# Antibody variants against tubulin-specific chaperone A

The target is tubulin-specific chaperone A: MADPRVKELKIKTGVVKRLVKERESYEKEAEQHATKVEKMKAEGGDEYVIRKAVEVLQETRQMVPDCTRRLQQAVDDLSRLTESSEKDLAETEEFQTARTQLTTAQAALKA

The starting antibody Fv, with VH and VL each numbered sequentially, is: VH: QVQLVQSGAEVKKPGASVKVSCKAFGYTFTDYDIHWVRQAPGQGLEWVGWIMIDAGAANYAQKFQGRVTMTRDTSISTAYMELSRLRSDDTAVYYCARAGYHSYIMDIWGQGTMVTVSS VL: DIQMTQSPSSVSASVGDRVTIACRASESVSFYLNWYQQRPGKAPQLLIYAARNLESGVPSRFSGSGSGTDFTLTINSLQPEDFATYYCQQYLDFPFTFGGGTKLEIK

Structure prediction before any mutation:
């Protein structure tokens, strides 16, 4: 009936898409927090409060490389599926969407 | 007002099916995913699966594979979970929960739907 | 599947006390750990995401710590409304899994 690889393509494409967005969100969060820390320093804020904010920033920054590793793994998984599926499924909308998402994710990983 | 509103309680006999609905209010339904989590009486929480609302693709915990189907109708901002071949140990409250694209974090939960399976 | 183990399964404490709840994963989940509060007869509510981040509107008396396999939820200066069951949940890998819960009873 339905080729099970079509459903698998949809799921793995969706996972890659969400990890791209999740990584971007952590990058933006880290940037926003870094800006707040710099503002606190420039305004002469309480040293203890600044030190705690720096600790939170360092923890947020750690999420980016971890999310990058998860994204790379998800990209590799989807890439293998597209390679094994091309002969049979290349013209399906699901395959074409997966290829587009791979291009987007690979570009995000190079940045 | 962001919220998820679920269909009412169900009483079913073993072998039957149940379909629970989860209607979203106050946010763009297709920007977020829906997870389904159940809780047997007096027990903890168990993840049933999730559906990617934009793609309509779902993934299920292995123990429910073959018995559960998750769908959605984006025109009425509603997600559904259907569980078939019900057994008495499927008696539980079934929750839908929204998870954002920011992560798989379930930030908004529906009120729950009690499904009772008894002879 | 990644198994989550919570301890203790229940705790009884007084208003004003400090309570610590532990959660252990069977393998590393990095920072991908949520904490939920479930009051009797209600749906769970998100308290903490990514091990330490307070969800909007959560009182500052709640805090989370840990990474990898060992995590804790701490409630400083316990209040009457904190009577509830608390669940940890990993979201690194499918299927997402929850701890068995810790029931907090206030004397």
């Amino acid at each position: 009936m339905a080729d099970p690889r079509v459903k698998e393509l949809k799921i793995k494409t969706g996972v890659v898409k969400r990890l791209v967005k999740e990584r971007e969100s952590y990058e933006k969060e880290a940037e926003q927090h870094a800006t707040k820390v710099e503002k606190m320093k420039a305004e002469g804020g309480d040293e203890y409060v600044i030190r705690k904010a720096v600790e939170v920033l360092q923890e947020t920054r750690q999420m980016v490389p971890d999310c990058t590793r998860r994204l790379q793994q998800a990209v590799d998984d989807l890439s293998r599926l597209t390679e094994s599926s091309e002969k049979d499924l290349a013209e399906t909308e699901e395959f074409q969407t997966a290829r587009t998402q791979l291009t987007t994710a690979q570009a995000a990983l190079k940045a | 007002q962001v919220q998820l509103v679920q269909s009412g309680a169900e009483v079913k006999k073993p072998g039957a099916s149940v379909k629970v609905s989860c209607k979203a209010f106050g946010y763009t339904f297709t920007d977020y995913d829906i997870h389904w989590v159940r809780q047997a009486p007096g027990q903890g929480l168990e993840w049933v699966g999730w559906i990617m609302i934009d793609a309509g693709a779902a993934n299920y915990a292995q123990k429910f594979q073959g018995r559960v189907t998750m769908t959605r109708d984006t025109s009425i901002s509603t997600a559904y979970m259907e569980l078939s071949r019900l057994r008495s140990d499927d008696t539980a409250v079934y929750y839908c929960a929204r998870a954002g694209y920011h992560s798989y974090i379930m930030d908004i939960w529906g009120q729950g739907t009690m499904v009772t399976v008894s002879s | 599947d990644i198994q989550m183990t919570q301890s203790p399964s229940s705790v009884s404490a007084s208003v004003g006390d400090r309570v610590t709840i532990a959660c252990r994963a069977s393998e590393s989940v990095s920072f991908y750990l949520n904490w939920y509060q479930q009051r009797p007869g209600k749906a769970p509510q998100l308290l903490i995401y990514a091990a330490r981040n307070l969800e909007s509107g959560v009182p500052s008396r709640f805090s989370g710590s840990g990474s990898g396999t060992d995590f804790t939820l701490t409630i400083n200066s316990l209040q009457p409304e904190d009577f509830a069951t608390y669940y940890c949940q990993q979201y690194l890998d499918f299927p997402f899994t929850f701890g068995g819960g810790t029931k907090l009873e206030i004397k």

All structures and outcomes here come from computational predictions assessed at the binding interface, not from measurements.

## Trial 1: VH D33I

VH D33I, in CDR-H1, scores far below the starting design, which serves as the reference until a variant outperforms it. VH Asp33 forms a salt bridge with target Arg18. Isoleucine has no charge to offer that arginine, and the model cannot place the variant reliably on the target.

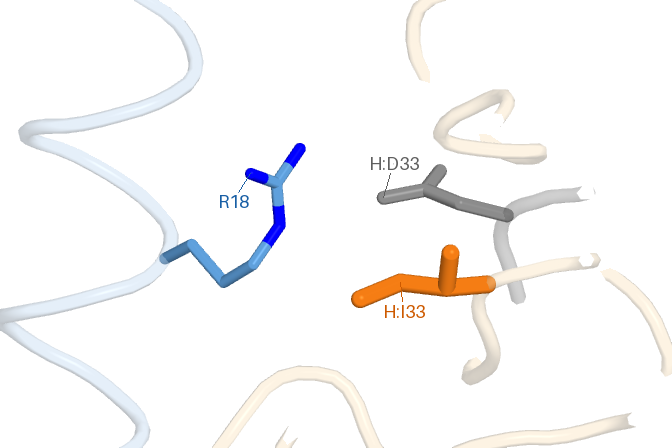
VH D33I beside target Arg18, with the old side chain gray, the new one orange and the target's residues blue. These views use one predicted model apiece and draw its polar contacts as dashes; the discussion ignores those that don't recur across predictions.

## Trial 2: VH A58Y

In CDR-H2, VH A58Y underperforms the reference by a wide margin in silico. VH Ala58 only grazes target Lys7 and Ile11, and with tyrosine no dependable complex emerges. A light contact need not mean spare room: the ring may crowd the target helix.

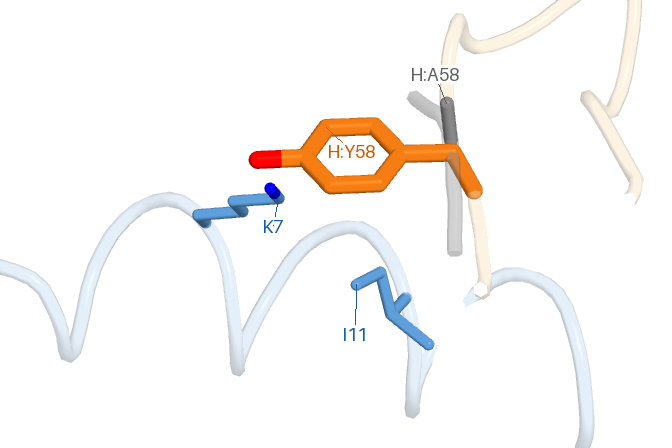
VH A58Y laid onto the reference pose, with target Lys7 and Ile11.

## Trial 3: VH D33M

The change VH D33M is computed to be strongly unfavorable. It removes the acid that pairs with target Arg18 and leaves the binding geometry uncertain. Flexible methionine shares the fate of branched isoleucine, which suggests that flexibility cannot make up for the missing charge.

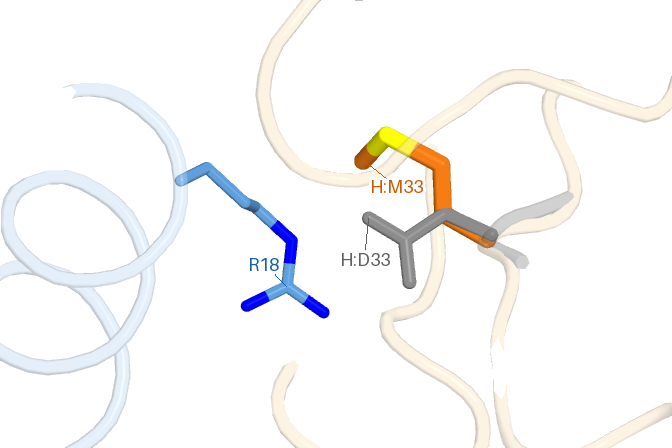
VH D33M overlaid on the reference pose, beside target Arg18.

## Trial 4: VH M52L

With VH M52L in CDR-H2, the antibody is much less likely to bind, by the model. VH Met52 lies against target Ile11, Gly14 and Arg18, while the leucine variant has no reliable placement. Glycine leaves a shallow hollow on a helix, which an unbranched methionine may fill better than a forked leucine.

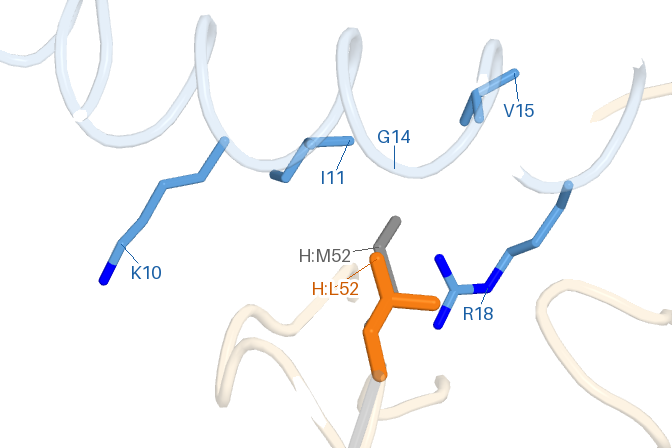
VH M52L laid onto the reference pose, near target Ile11, Gly14 and Arg18.

## Trial 5: VL Y32H

VL Y32H, in CDR-L1, scores about level with the reference and is not kept. Histidine preserves the tyrosine's hydrogen bonding to target Asp66 and Arg70, but not its packing against them.

Elsewhere, VH Tyr101 gains contact with target Lys17 and Arg18, VH His102 trades target Tyr26 for Lys21, and VL Ala50 loses target Met63. These gains and losses may roughly cancel.

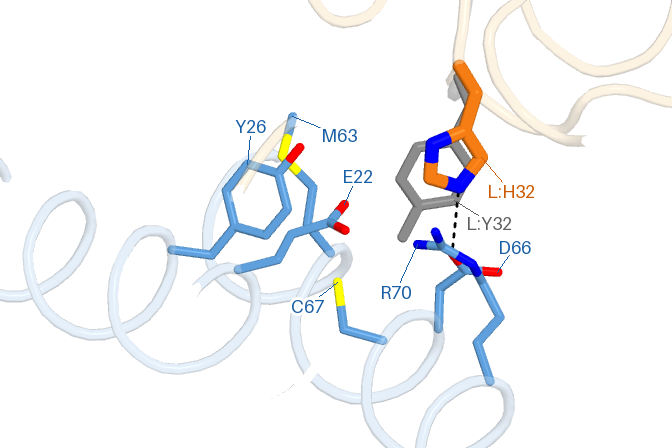
VL Y32H among target residues including Met63, Asp66 and Arg70.

## Trial 6: VH D33E

VH D33E scores far below the reference. Glutamate keeps the charge that VH Asp33 presents to target Arg18, yet the predicted complex becomes unreliable. Taken with isoleucine and methionine, this suggests that the salt bridge needs both a negative charge and the shorter reach of aspartate.

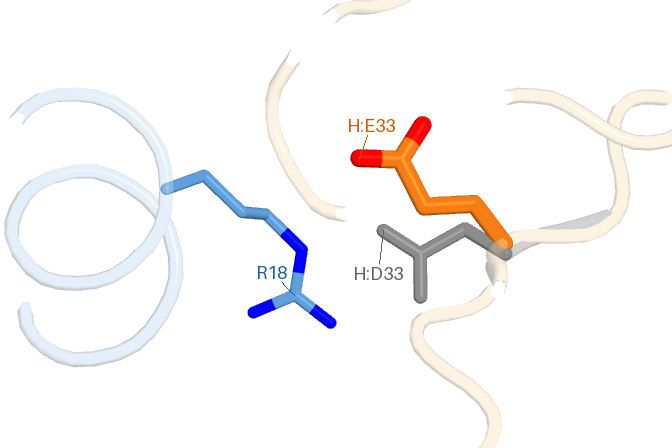
VH D33E superimposed on the reference pose, with target Arg18.

## Trial 7: VH D54P

The model rates VH D54P, in CDR-H2, as strongly unfavorable. VH Asp54 makes salt bridges to target Lys17 and Arg18, and the variant finds no convincing fit. Proline removes the charge and restricts the loop's backbone, and either effect could be responsible.

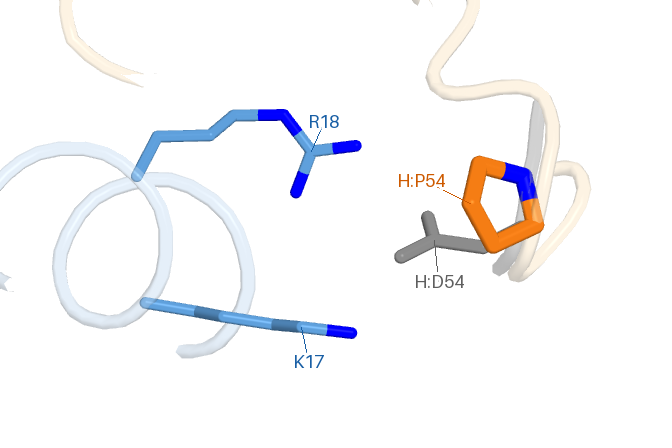
VH D54P laid onto the reference pose, with target Lys17 and Arg18.

## Trial 8: VH Y101W

In CDR-H3, VH Y101W greatly underperforms the reference in silico. VH Tyr101 only brushes target Ser25, yet tryptophan leaves the antibody's placement in doubt. The larger ring might disturb the loop, but the contacts do not explain so large a drop.

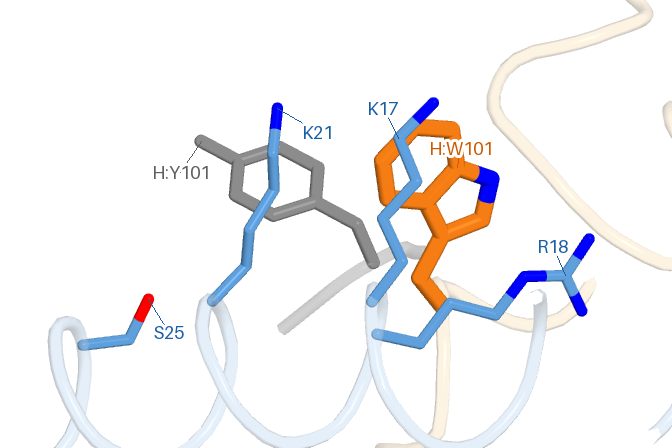
VH Y101W with target Lys17, Arg18, Lys21 and Ser25.

## Trial 9: VH D54N

By the model, VH D54N makes binding much less likely. Asparagine is close to aspartate in size but cannot form salt bridges with target Lys17 and Arg18, and no trustworthy complex results. Lost charge is the simplest explanation covering both this variant and the proline.

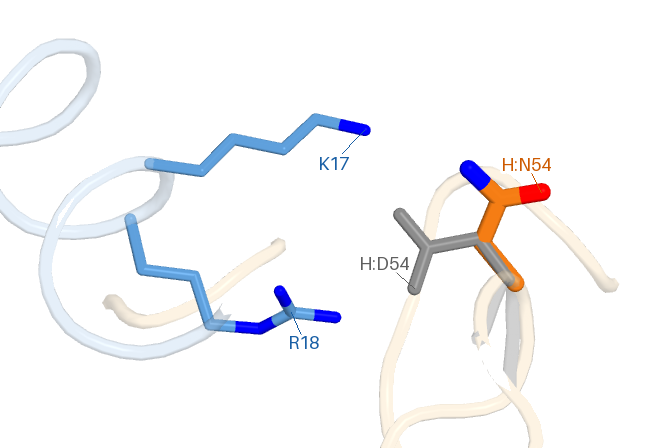
VH D54N overlaid on the reference pose, beside target Lys17 and Arg18.

## Trial 10: VH M52V

VH M52V also scores far below the reference. The variant cannot be positioned with confidence, and valine is probably too short to span target Ile11, Gly14 and Arg18 as methionine does. As with leucine, hydrophobicity alone seems insufficient.

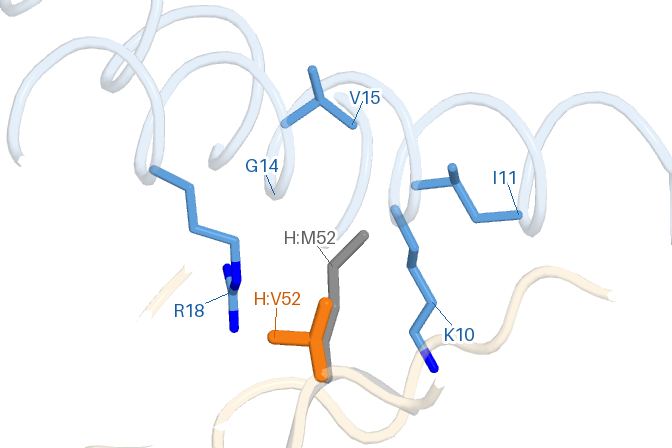
VH M52V superimposed on the reference pose, near target Ile11, Gly14 and Arg18.

## Trial 11: VH Y104E

The CDR-H3 change VH Y104E is computed to be highly unfavorable. VH Tyr104 makes only glancing contact with target Val15 and Arg70, and glutamate gives no well-defined binding mode. An acid might seem to suit the arginine, but it also removes a ring and may bury a charge beside nonpolar surface.

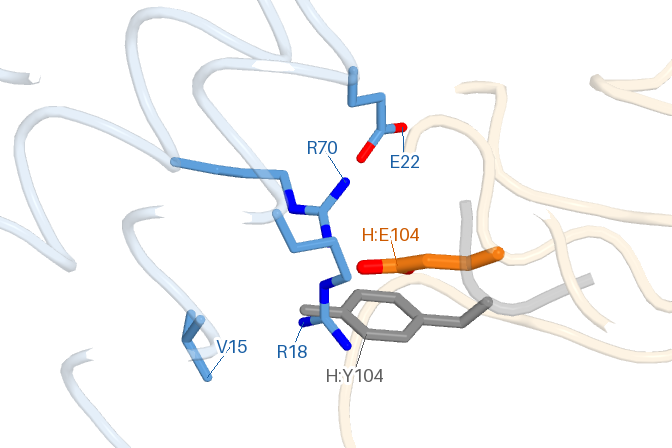
VH Y104E with target Val15, Arg18, Glu22 and Arg70.

## Trial 12: VL N53L

VL N53L, in CDR-L2, scores far above the reference and replaces it. The asparagine only skims target Glu29 and Met63, whereas leucine rests against target Glu59, plausibly along the nonpolar stem of that side chain.

Next door, VL Arg52 exchanges its salt bridge to target Glu59 for a hydrogen bond to target Gln62. VL Tyr32 gains packing with target Met63, and the VH Ala58 backbone hydrogen-bonds to target Lys7. The benefit may therefore reflect better seating of the whole Fv.

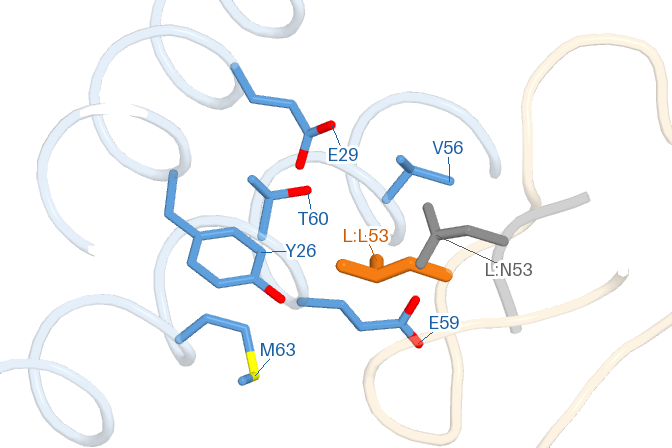
VL N53L among target residues including Glu29, Glu59 and Met63.

## Trial 13: VH A55D

Adding VH A55D in CDR-H2 gives a design that outperforms the new reference in silico, so it is carried forward with VL N53L. Alanine scarcely reaches target Lys10, while aspartate sits against it. Their opposite charges may help, although no salt bridge is modelled.

Farther away, VH Tyr104 settles against target Arg70, and the backbones of VL Tyr91 and VL Leu92 hydrogen-bond to the same arginine. The bond from VH Ala58 to target Lys7 is lost.

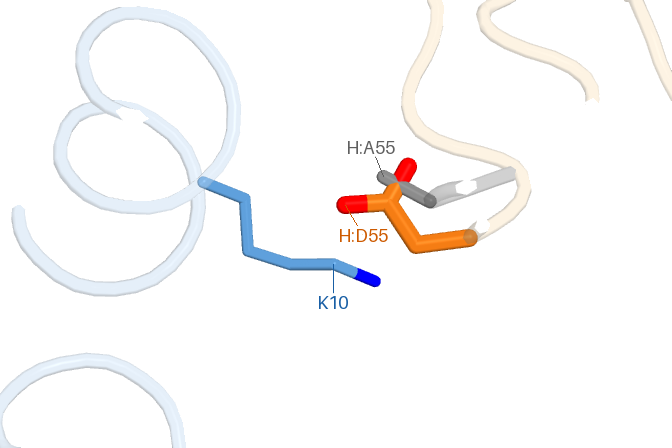
VH A55D beside target Lys10.

## Trial 14: VH Y104F

VH Y104F is computed to be favorable and becomes part of the reference. Tyrosine lies against target Arg70, and phenylalanine extends that packing to target Arg18 and Leu19. Without the hydroxyl, the ring may nestle more easily among leucine and arginine stems. A preference for a nonpolar group would also explain the glutamate result.

Hydrogen bonds appear between the VH Asp31 backbone and target Lys21, and between VH Tyr101 and target Ser25, while VL Ser30 loses its bond to target Asp66.

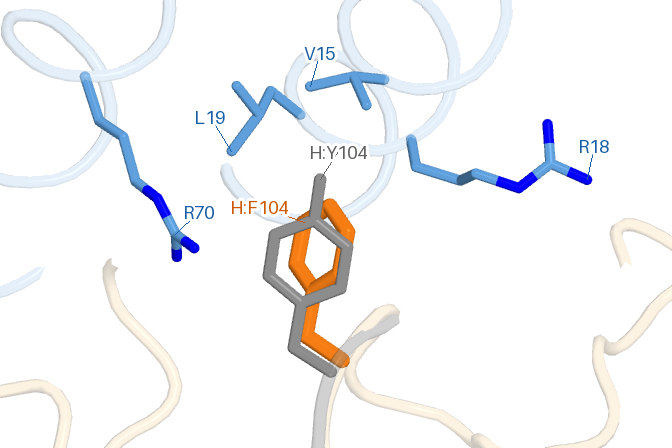
VH Y104F with target Val15, Arg18, Leu19 and Arg70.

## Trial 15: VH W50Q

In CDR-H2, VH W50Q is computed to be about neutral, and the reference stands. Tryptophan leans on target Arg18, whereas glutamine only grazes target Ile11. VH Met52 loses its packing with target Ile11, as does VL Phe94 with target Val15, while VL Leu92 gains packing with target Arg70. The indole may be dispensable because other side chains still surround target Arg18.

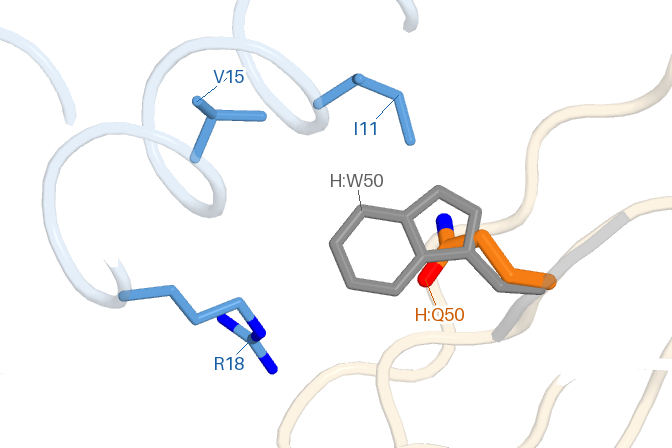
VH W50Q with target Ile11, Val15 and Arg18.

## Trial 16: VL Y32V

VL Y32V roughly matches the reference in silico and is not adopted. Tyrosine covers target Met63, Asp66 and Arg70 and hydrogen-bonds to the target backbone at Asp66 and Cys67. Valine retains only the packing with target Arg70.

VH Phe104 and VL Tyr91 lose their contacts with that arginine, and VL Phe31 loses target Gln62. In possible compensation, VL Ser30 regains its bond to target Asp66 and VL Leu92 presses against target Arg70. As with histidine, neighbors seem to absorb the change.

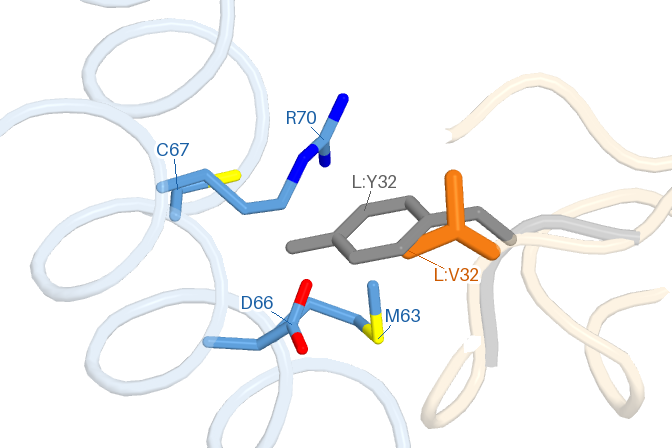
VL Y32V with target Met63, Asp66, Cys67 and Arg70.

## Trial 17: VL Y49F

The framework change VL Y49F leaves the antibody about as likely to bind, by the model, so tyrosine stays. Phenylalanine still meets target Tyr26 but gives up the packing and hydrogen bond with target Glu29, suggesting that the hydroxyl adds little net benefit. VL Leu92 gains packing with target Arg70, while VH Tyr101 loses its bond to the backbone of target Ser25.

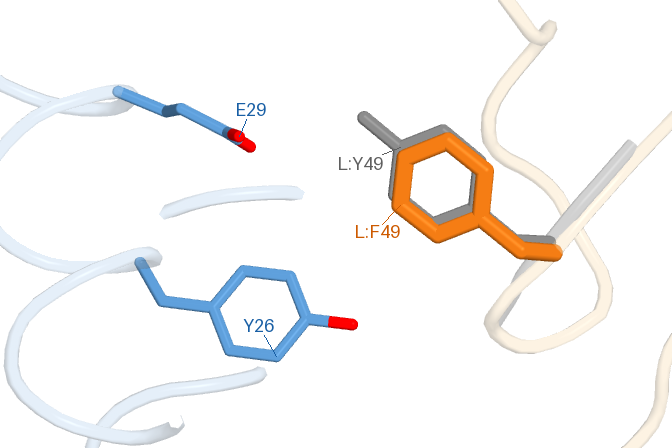
VL Y49F beside target Tyr26 and Glu29.

## Trial 18: VH N59L

VH N59L, in CDR-H2, scores on a par with the reference and is not retained. Both side chains rest against target Ile11, and contact with target Val15 passes from VL Phe94 to VH Trp50. Unlike the same substitution at VL position 53, this one gains no new partner, which may explain the flat result.

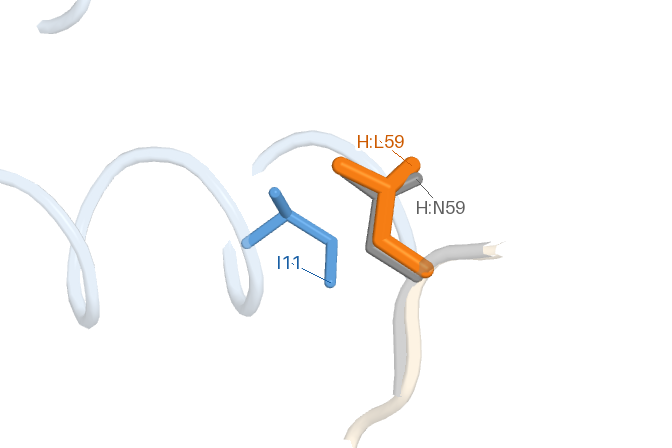
VH N59L beside target Ile11.

## The final design and what the target favors

The best design combines VL N53L + VH A55D + VH Y104F: VH: QVQLVQSGAEVKKPGASVKVSCKAFGYTFTDYDIHWVRQAPGQGLEWVGWIMIDDGAANYAQKFQGRVTMTRDTSISTAYMELSRLRSDDTAVYYCARAGYHSFIMDIWGQGTMVTVSS VL: DIQMTQSPSSVSASVGDRVTIACRASESVSFYLNWYQQRPGKAPQLLIYAARLLESGVPSRFSGSGSGTDFTLTINSLQPEDFATYYCQQYLDFPFTFGGGTKLEIK

It scores far above the starting design, and its interface is predicted with confidence.

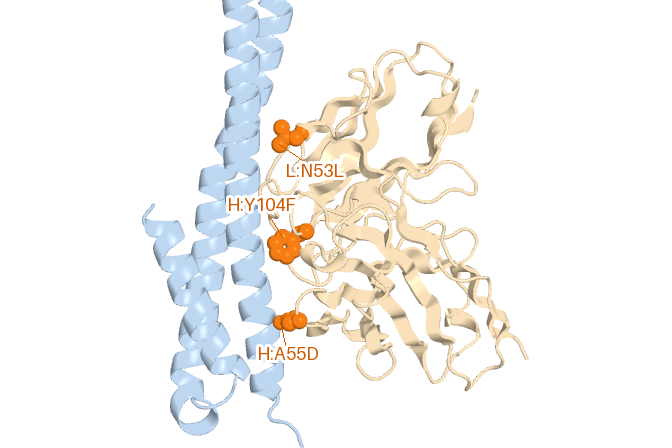
The final complex, with the target pale blue, the binder pale orange and the side chains that differ from the start as orange spheres.

The predictions favor short acids facing the target's basic helix: VH Asp33 against target Arg18, and VH Asp54 against target Lys17 and Arg18. Beside them, they favor unbranched VH Met52 lying over target Gly14. Aspartate is also preferred to alanine at VH position 55, near target Lys10, although it is not among the final design's main contacts.

Nonpolar side chains are preferred at two further sites: phenylalanine at VH position 104, against target Arg18, Leu19 and Arg70, and leucine at VL position 53, against target Glu59. VH positions 50 and 59 and VL positions 32 and 49 touch the target but tolerate the substitutions tried.

The predictions argue against neutralizing VH Asp33 or VH Asp54, lengthening VH Asp33, replacing VH Met52 with a branched residue, or putting an acid at VH position 104. They also disfavor tyrosine at VH position 58 and tryptophan at VH position 101, where the interface seems to leave little room for added bulk.